Designing a nanobody against an HxlR family transcriptional regulator

This site poses a problem of mixed chemistry. Acidic and basic side chains lie among nonpolar patches and glycine-containing loops, so a binder has to deal with charge, shape and exposed backbone at once. The target is a bacterial HxlR family transcriptional regulator, and the binder is a nanobody (VHH). Every structure here, and the direction of every shift in binding, comes from computation, with no measurement to confirm it.

Target sequence: MSDHDVFLADCPARSTLNLIADTWSVVVVFGLGGGPRRYSDLRDRIGGISNKMLTQTLRKLERNGLVERRDLATAPAGVEYRLTELGRSLLGPVTVLARWAEDHAEELAGEDGP

Starting nanobody: QVQLQESGGGLVQAGGSLRLSCAASGRTLSSGDAGWFRQAPGKEREFVATIRLSDGKTYYTDSVKGRFTISRDNAKNTVYLQMNSLKPDDTAVYYCAARRYASPFADSPLALRYWGQGTQVTVSS

The two are predicted to dock like this:
Amino acid sequence: MSDHDVFLADCPARSTLNLIADTWSVVVVFGLGGGPRRYSDLRDRIGGISNKMLTQTLRKLERNGLVERRDLATAPAGVEYRLTELGRSLLGPVTVLARWAEDHAEELAGEDGP
Amino acid sequence: QVQLQESGGGLVQAGGSLRLSCAASGRTLSSGDAGWFRQAPGKEREFVATIRLSDGKTYYTDSVKGRFTISRDNAKNTVYLQMNSLKPDDTAVYYCAARRYASPFADSPLALRYWGQGTQVTVSS
């Protein structure tokens, strides 16, 4: 990390940072922080996410080694997702950012304005 | 700056009941989430139940569904966990936890900002 400057356009660390630059990636990583979840549980809990967006987000995270998928052989059958060890290493940074956003929500946006 | 205080723990025989209380002081949490987590010796802290304080929507871990009920009294800034049909496997320290804003993932310990000191629940066989 310290040997790479993420502000350089061609830096591999910048490409890695871009993996989690969107809201859905952050929300899914945070949502899996408490343990594995079924696809339907994630969909039902994440307000505003479509099936297409959730599937795309999970595929992106899986391709990049942050999330793994498990087919459940026992009833009820289905698919479960969990963070990999690498994905779990993101929980610290993601949690800090989420807490900062919550602490400053009233200051940053007119969300409780008109 | 919220402080949480649990009460109601103790020793009970299998099949018995206990009611835990969690009183919050400082900031009112009516827009957030509150819940109960537990930690048995040698195990990680695990989710038990949460309630969204604004509308009362609840979530439970599978092993307690039908036996435990979480509820709230926003006027008293207090959350309760009614535990029925207790089993030895329910033995743990029970922690109240809360957050200022509602989260879809309040069943994760990482989402909770305020934590109580814990109250011991022991279920004898």

Residues are numbered sequentially along each chain, without an antibody numbering scheme. Each step changes the incumbent, the best design so far, and is compared with it. Changes are always to the binder and lie in its CDR3 loop unless noted.

1. The binder's Phe105 rests against target Gly31, Arg37, Leu42, Arg45 and Ile46, and its Ala111 against Phe30. Do F105L and A111P compromise recognition of the target? Prediction: yes, severely, so the starting design stays. The variant has no reliable placement on the target, leaving no contacts to explain the loss or to separate the changes.

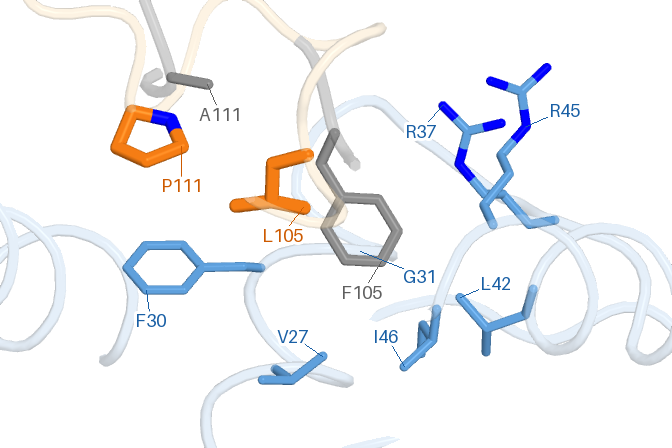
F105L and A111P near target Phe30, Arg37 and Arg45, with old side chains in gray, new ones in orange and target residues in blue. The close-ups each come from a single predicted structure, whose polar contacts are dashed; the description keeps to bonds found in a majority of the models.

2. The binder's Pro104 lies against target Arg45 and hydrogen-bonds to it through its backbone, next to the broadly engaged Phe105. Is P104I with F105L harmful or helpful? Prediction: helpful, apparently, and this becomes the incumbent. The binder shifts: Ile104 meets target Val27 and Phe30, Leu105 takes over the Arg45 contacts, and binder Arg52 hydrogen-bonds to the backbone of Asp44 and Arg45. Binder Leu110 loses Gly33, Leu91 and Arg99 on the target. Since F105L also appears in step 1, its value probably depends on its partner, here an isoleucine suited to a nonpolar patch.

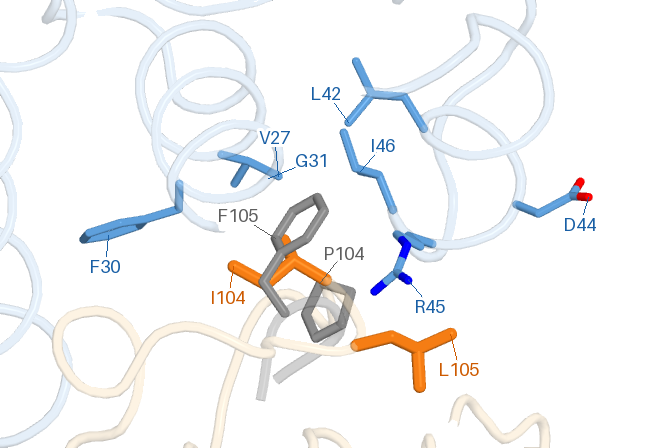
P104I and F105L beside target Val27, Phe30 and Arg45.

3. Binder Ser31, in CDR1, has no lasting contact, binder Arg99 forms a salt bridge with target Glu102, and Ala111 touches Phe30. Do S31R, R99V and A111P reduce affinity? Prediction: no, they raise it, and all are kept. Arg31 stays unengaged, Pro111 retains Phe30, and Val99 lies against Glu102, which now hydrogen-bonds to the backbone of binder Tyr101 and Ala102. The smaller valine may let the loop approach that glutamate, though no change is tested alone.

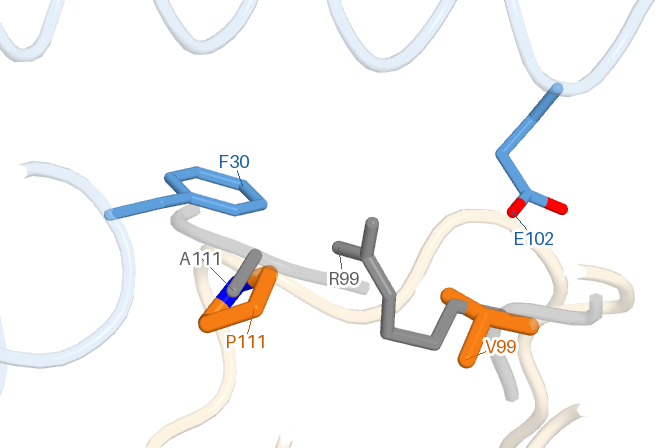
R99V and A111P with target Phe30 and Glu102.

4. In CDR2, Arg52 bonds to the backbone of target Asp44 and Arg45, and Tyr59 leans on Arg45. Binder Tyr114 hydrogen-bonds to target Asp103 and the Glu102 backbone. Do R52K, Y59H and Y114W undermine what the incumbent does well? Prediction: yes, greatly, and they are dropped. No dependable complex emerges. Lysine keeps the charge but lacks arginine's broad array of hydrogen-bond donors, one possible cause among several.

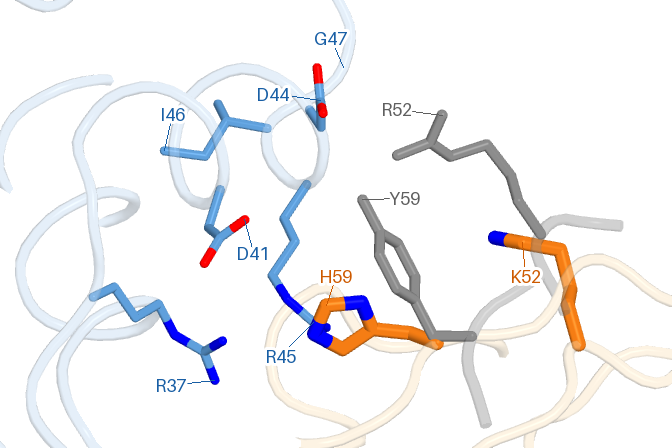
R52K and Y59H near target Asp41, Asp44 and Arg45.

5. Binder Tyr59 touches target Arg45, and Ser103 bonds backbone to backbone with Gly47. Do Y59W and S103R leave the target bound more firmly? Prediction: no, far less firmly, so the incumbent stands. Trp59 reaches Asp41 as well as Arg45, and Arg103 keeps its bond while pressing against Gly47. However, binder Ala102 and Tyr114 lose their bonds to target Glu102, and Tyr114 also loses Asp103. Bulk on one side may pull the other side loose.

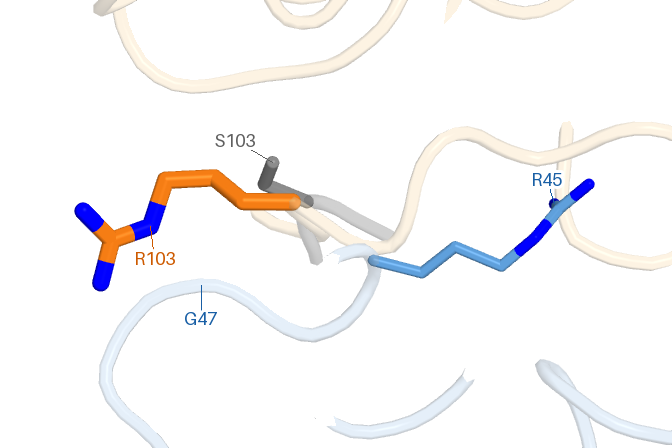
S103R beside target Arg45 and Gly47.

6. Binder Ser103 holds the target's Gly47 backbone, while Tyr114 bonds to Glu102 and Asp103. What is the binding outcome of S103Y with Y114G? Prediction: greatly impaired binding, and neither is kept. The complex is too uncertain to read. Glycine cannot make tyrosine's side-chain bonds, and a ring at 103 may be awkward, but either explanation is conjecture.

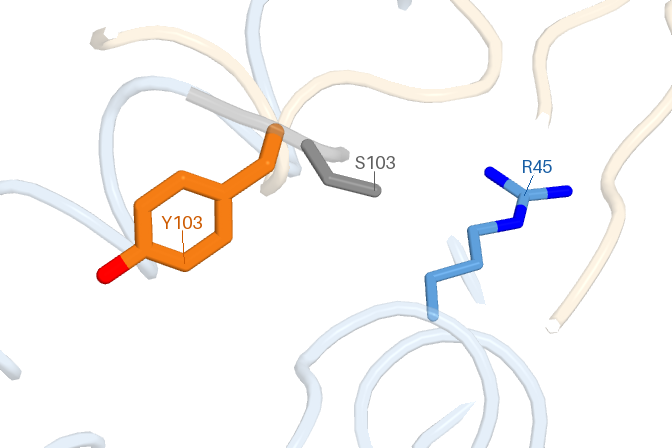
S103Y near target Arg45.

7. Binder Arg52 bonds to the backbone of target Asp44 and Arg45, and Ile104 touches Phe30. Do R52E and I104Y compromise recognition? Prediction: yes, badly, and both are discarded. No trustworthy binding position is found. Glutamate cannot donate bonds to backbone carbonyls and could be repelled by Asp44, while tyrosine may be too large for isoleucine's place.

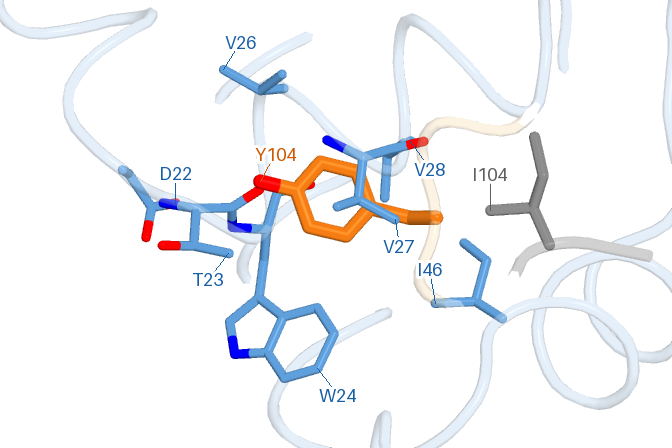
I104Y near target Trp24, Val27 and Ile46, with the variant overlaid on the earlier design's pose.

8. Binder Ser108 only brushes target Gly34, and Leu112 only brushes target Arg99. Is S108H with L112Y harmful or helpful? Prediction: helpful, apparently, and both are carried forward. His108 hydrogen-bonds to the Phe30 backbone and lies over Gly33 and Gly34, whereas Tyr112 makes no steady contact. Ile104 regains target Val27 and Leu110 trades Thr95 for Leu91, although binder Asp107 loses Arg45 and Ala102 loses Glu102. Glycines leave backbone accessible to a flat, polar ring, which makes histidine the likelier contributor, though it is not isolated.

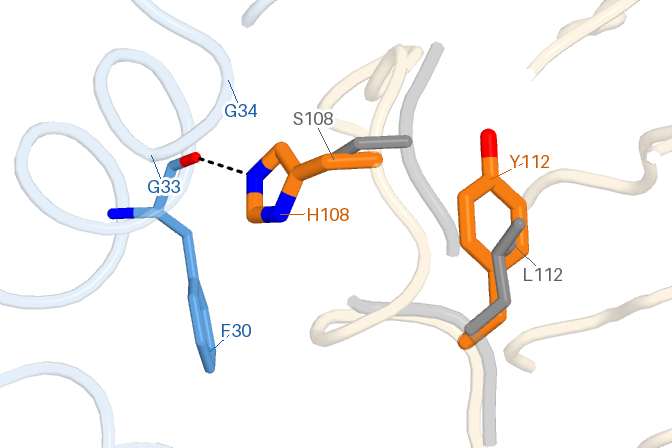
S108H and L112Y with target Phe30, Gly33 and Gly34.

9. Binder Tyr59 sits against target Arg45, and Pro111 against Phe30. Do Y59W and P111L reduce affinity? Prediction: yes, sharply, so the incumbent remains. Both new residues keep those partners, and binder Arg100 gains a salt bridge with target Glu102. Yet Val99 leaves Glu102, and the backbone bonds from Arg100 and Tyr101 to it disappear. Without proline's constraint, or with extra bulk at 59, the loop may settle differently.

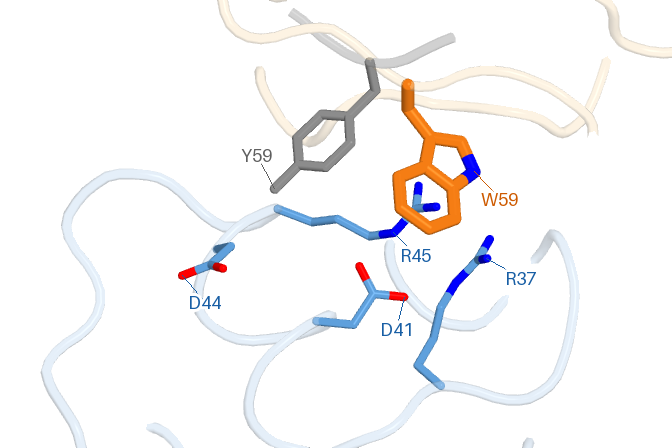
Y59W near target Arg37, Asp41, Asp44 and Arg45.

10. Binder Leu105 contacts target Arg45 and bonds to it through its backbone, while Tyr114 now only grazes Glu102 and Asp103. Do L105Q and Y114H undermine the incumbent's strengths? Prediction: yes, heavily, and they are set aside. The binder cannot be placed with confidence. Glutamine may suit the hydrocarbon stretch of Arg45 less well than leucine, but no contacts are available to check this.

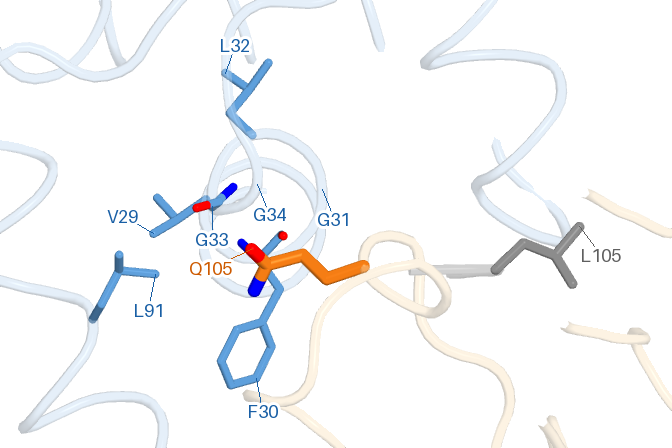
L105Q near target Phe30, Gly33 and Leu91, with the variant superimposed on the earlier design's pose.

11. Binder Ser103 bonds to the target's Gly47 backbone, and Tyr114 skims Glu102 and Asp103. Is the target held more firmly after S103A and Y114E? Prediction: no, less firmly, and the incumbent holds. Ala103 preserves the backbone bond, but Glu114 brings a negative charge close to target Glu102, which loses its contact with binder Val99 and its bonds to the Arg100 and Tyr101 backbone. Repulsion is a plausible cause.

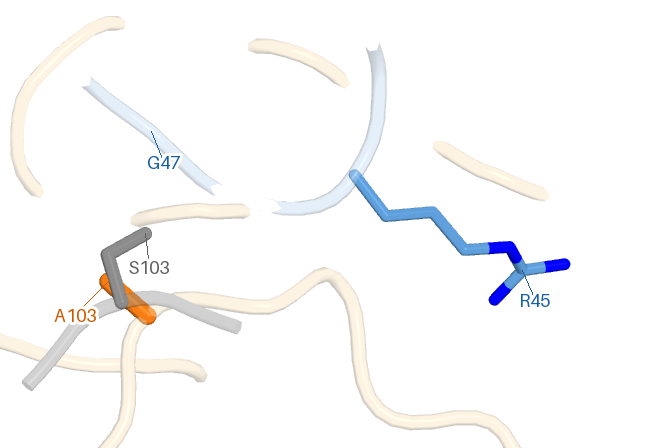
S103A beside target Arg45 and Gly47.

12. Binder Ser103 pairs with the backbone of target Gly47, and His108 engages Phe30, Gly33 and Gly34. How does binding fare with S103Y and H108G? Prediction: it is greatly impaired, so both are dropped. Tyr103 keeps the Gly47 bond, but Gly108 scarcely reaches Gly34, and binder Val99 loses Glu102. Removing the histidine ring probably matters, although tyrosine may share the blame.

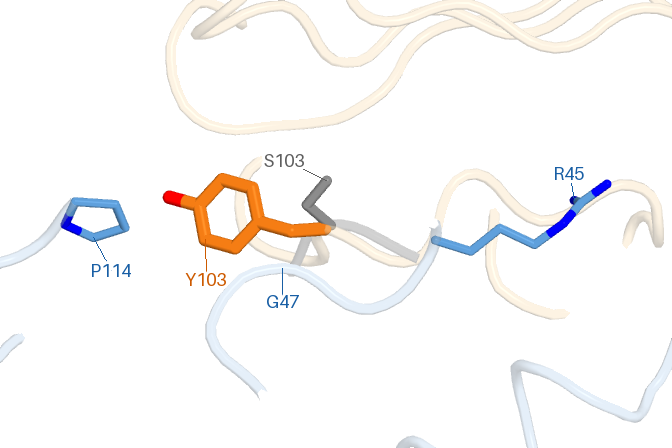
S103Y with target Arg45, Gly47 and Pro114.

13. Binder Ser103, Leu105 and Pro111 meet target Gly47, Arg45 and Phe30, respectively. Do S103Y, L105A and P111R compromise recognition? Prediction: yes, by a wide margin, and none is retained. Tyr103 and Ala105 keep backbone bonds, and Arg111 touches Phe30 while adding a salt bridge to Glu102. But the side-chain packing at 105 is gone, binder Arg52 loses the Asp44 backbone, and Val99 loses Glu102. New charge pairs, including binder Lys57 with Asp44, seem not to repay the lost fit.

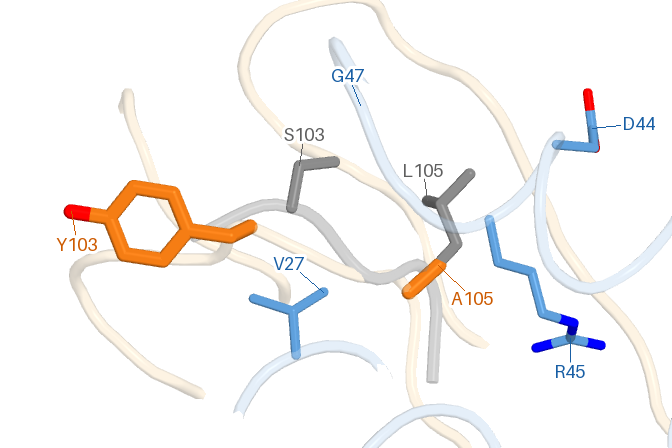
S103Y and L105A near target Asp44, Arg45 and Gly47.

14. Binder Asp107 forms a salt bridge with target Arg37, His108 covers Gly33 and Gly34 and bonds to Phe30, and Leu110 touches Leu91. Is the set D107R, H108Y and L110I harmful or helpful? Prediction: very harmful, apparently, and the incumbent stays. No credible arrangement of the complex results. Placing arginine opposite Arg37 would turn attraction into repulsion, though the other changes may contribute.

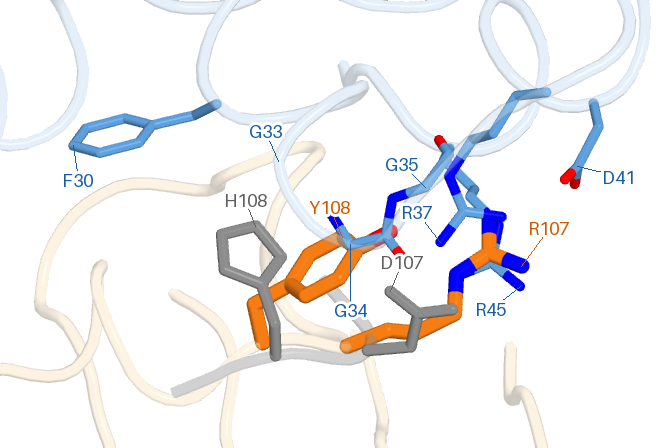
D107R and H108Y near target Gly34, Arg37 and Arg45, with the variant laid over the earlier design's pose.

15. Binder Arg52 bonds to the backbone of target Asp44 and Arg45, and Leu105 both touches and bonds to Arg45. Do R52M and L105F reduce affinity? Prediction: yes, steeply, and they are discarded. Met52 hardly reaches Arg45 and Gly47. Phe105 touches Arg45 without the backbone bond, and binder Ser103 loses Gly47. Methionine cannot replace arginine's hydrogen bonds, a likely handicap even though binder Asp107 regains its salt bridge to Arg45.

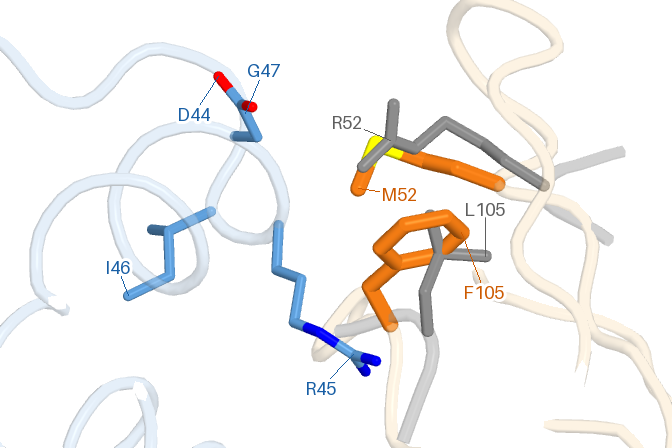
R52M and L105F beside target Asp44, Arg45, Ile46 and Gly47.

16. Binder Tyr101 lies along target Glu102 and Ala105, hydrogen-bonding to Glu102 and Glu106, and Leu110 meets Leu91. Do Y101R and L110Y undermine what already works? Prediction: yes, severely, so neither is kept. The binding position becomes indeterminate. Arginine matches the nearby acids in charge but may not reproduce the ring's fit, and tyrosine at 110 could crowd Leu91.

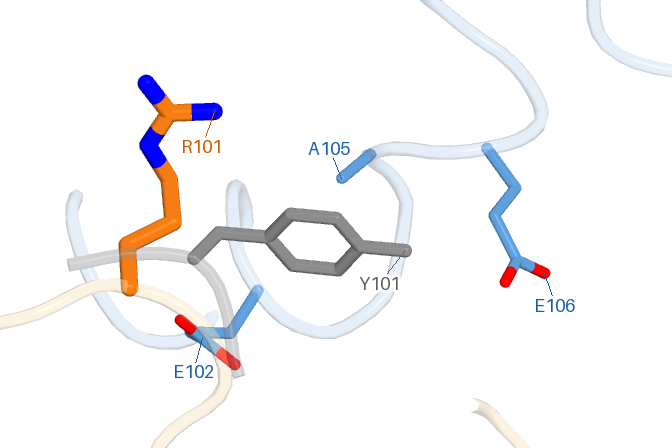
Y101R near target Glu102, Ala105 and Glu106, with the variant overlaid on the earlier design's pose.

17. Binder Tyr59 rests on target Arg45, while Ala106 has no regular contact. Do Y59W and A106W give a firmer hold on the target? Prediction: no, a far weaker one, and the incumbent stands. Trp106 meets Arg45, Trp59 makes no lasting contact, and binder Arg52 loses its bonds to the Asp44 and Arg45 backbone. The new bulk may push CDR2 away.

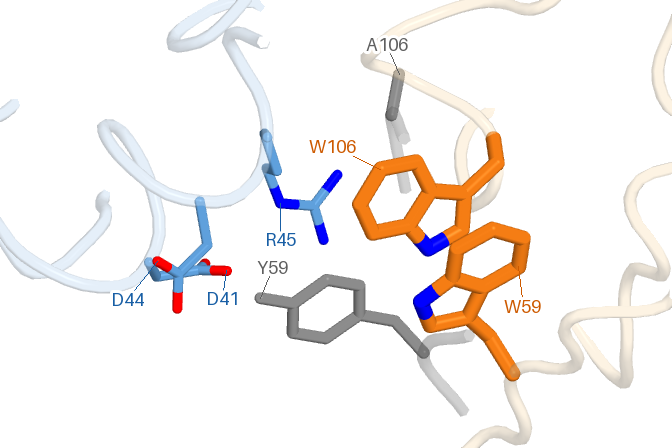
Y59W and A106W near target Asp41, Asp44 and Arg45.

The best design is the one from step 8, carrying S31R, R99V, P104I, F105L, S108H, A111P and L112Y. It is predicted to bind far better than the starting nanobody, with moderate confidence in the modelled interface.

Final sequence: QVQLQESGGGLVQAGGSLRLSCAASGRTLSRGDAGWFRQAPGKEREFVATIRLSDGKTYYTDSVKGRFTISRDNAKNTVYLQMNSLKPDDTAVYYCAAVRYASILADHPLPYRYWGQGTQVTVSS

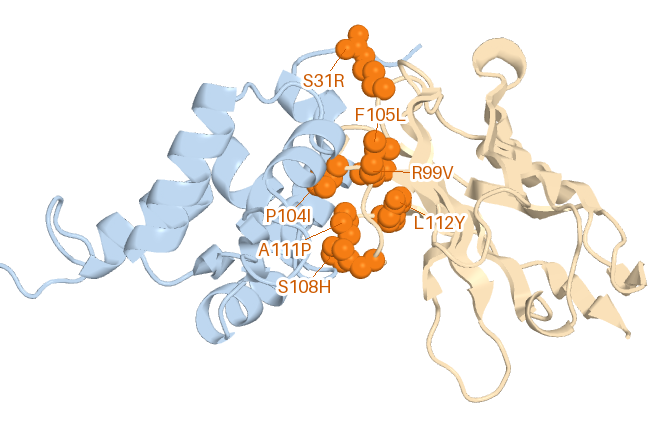
The whole final complex, with the target in pale blue, the binder in pale orange and side chains that differ from the start as orange spheres.

What does this target want from a binder? Because changes come in groups, preferences at single positions remain inferences. For the target's nonpolar surface, the predictions favor compact hydrophobic residues: Ile104 against Val27 and Phe30, Pro111 against Phe30, and Leu110 against Leu91. They also favor histidine at 108, lying over the target's Gly33 and Gly34.

Around the target's Asp44 to Gly47, they favor arginine at 52 to bond to the backbone, tyrosine at 59 and leucine at 105 to flank Arg45, and serine at 103. Binder Asp107 supplies the negative charge for target Arg37. Along the target's acidic helix, they favor Val99 and Tyr101 close to Glu102, with binder Arg27 and Arg100 pairing with Glu106, and Arg113 with Asp103.

The predictions argue against replacing binder Arg52, putting tryptophan at 59 or large side chains at 103, and setting like charges opposite target Arg37 or Glu102. They also argue against gaining a salt bridge at the expense of close packing and backbone hydrogen bonds.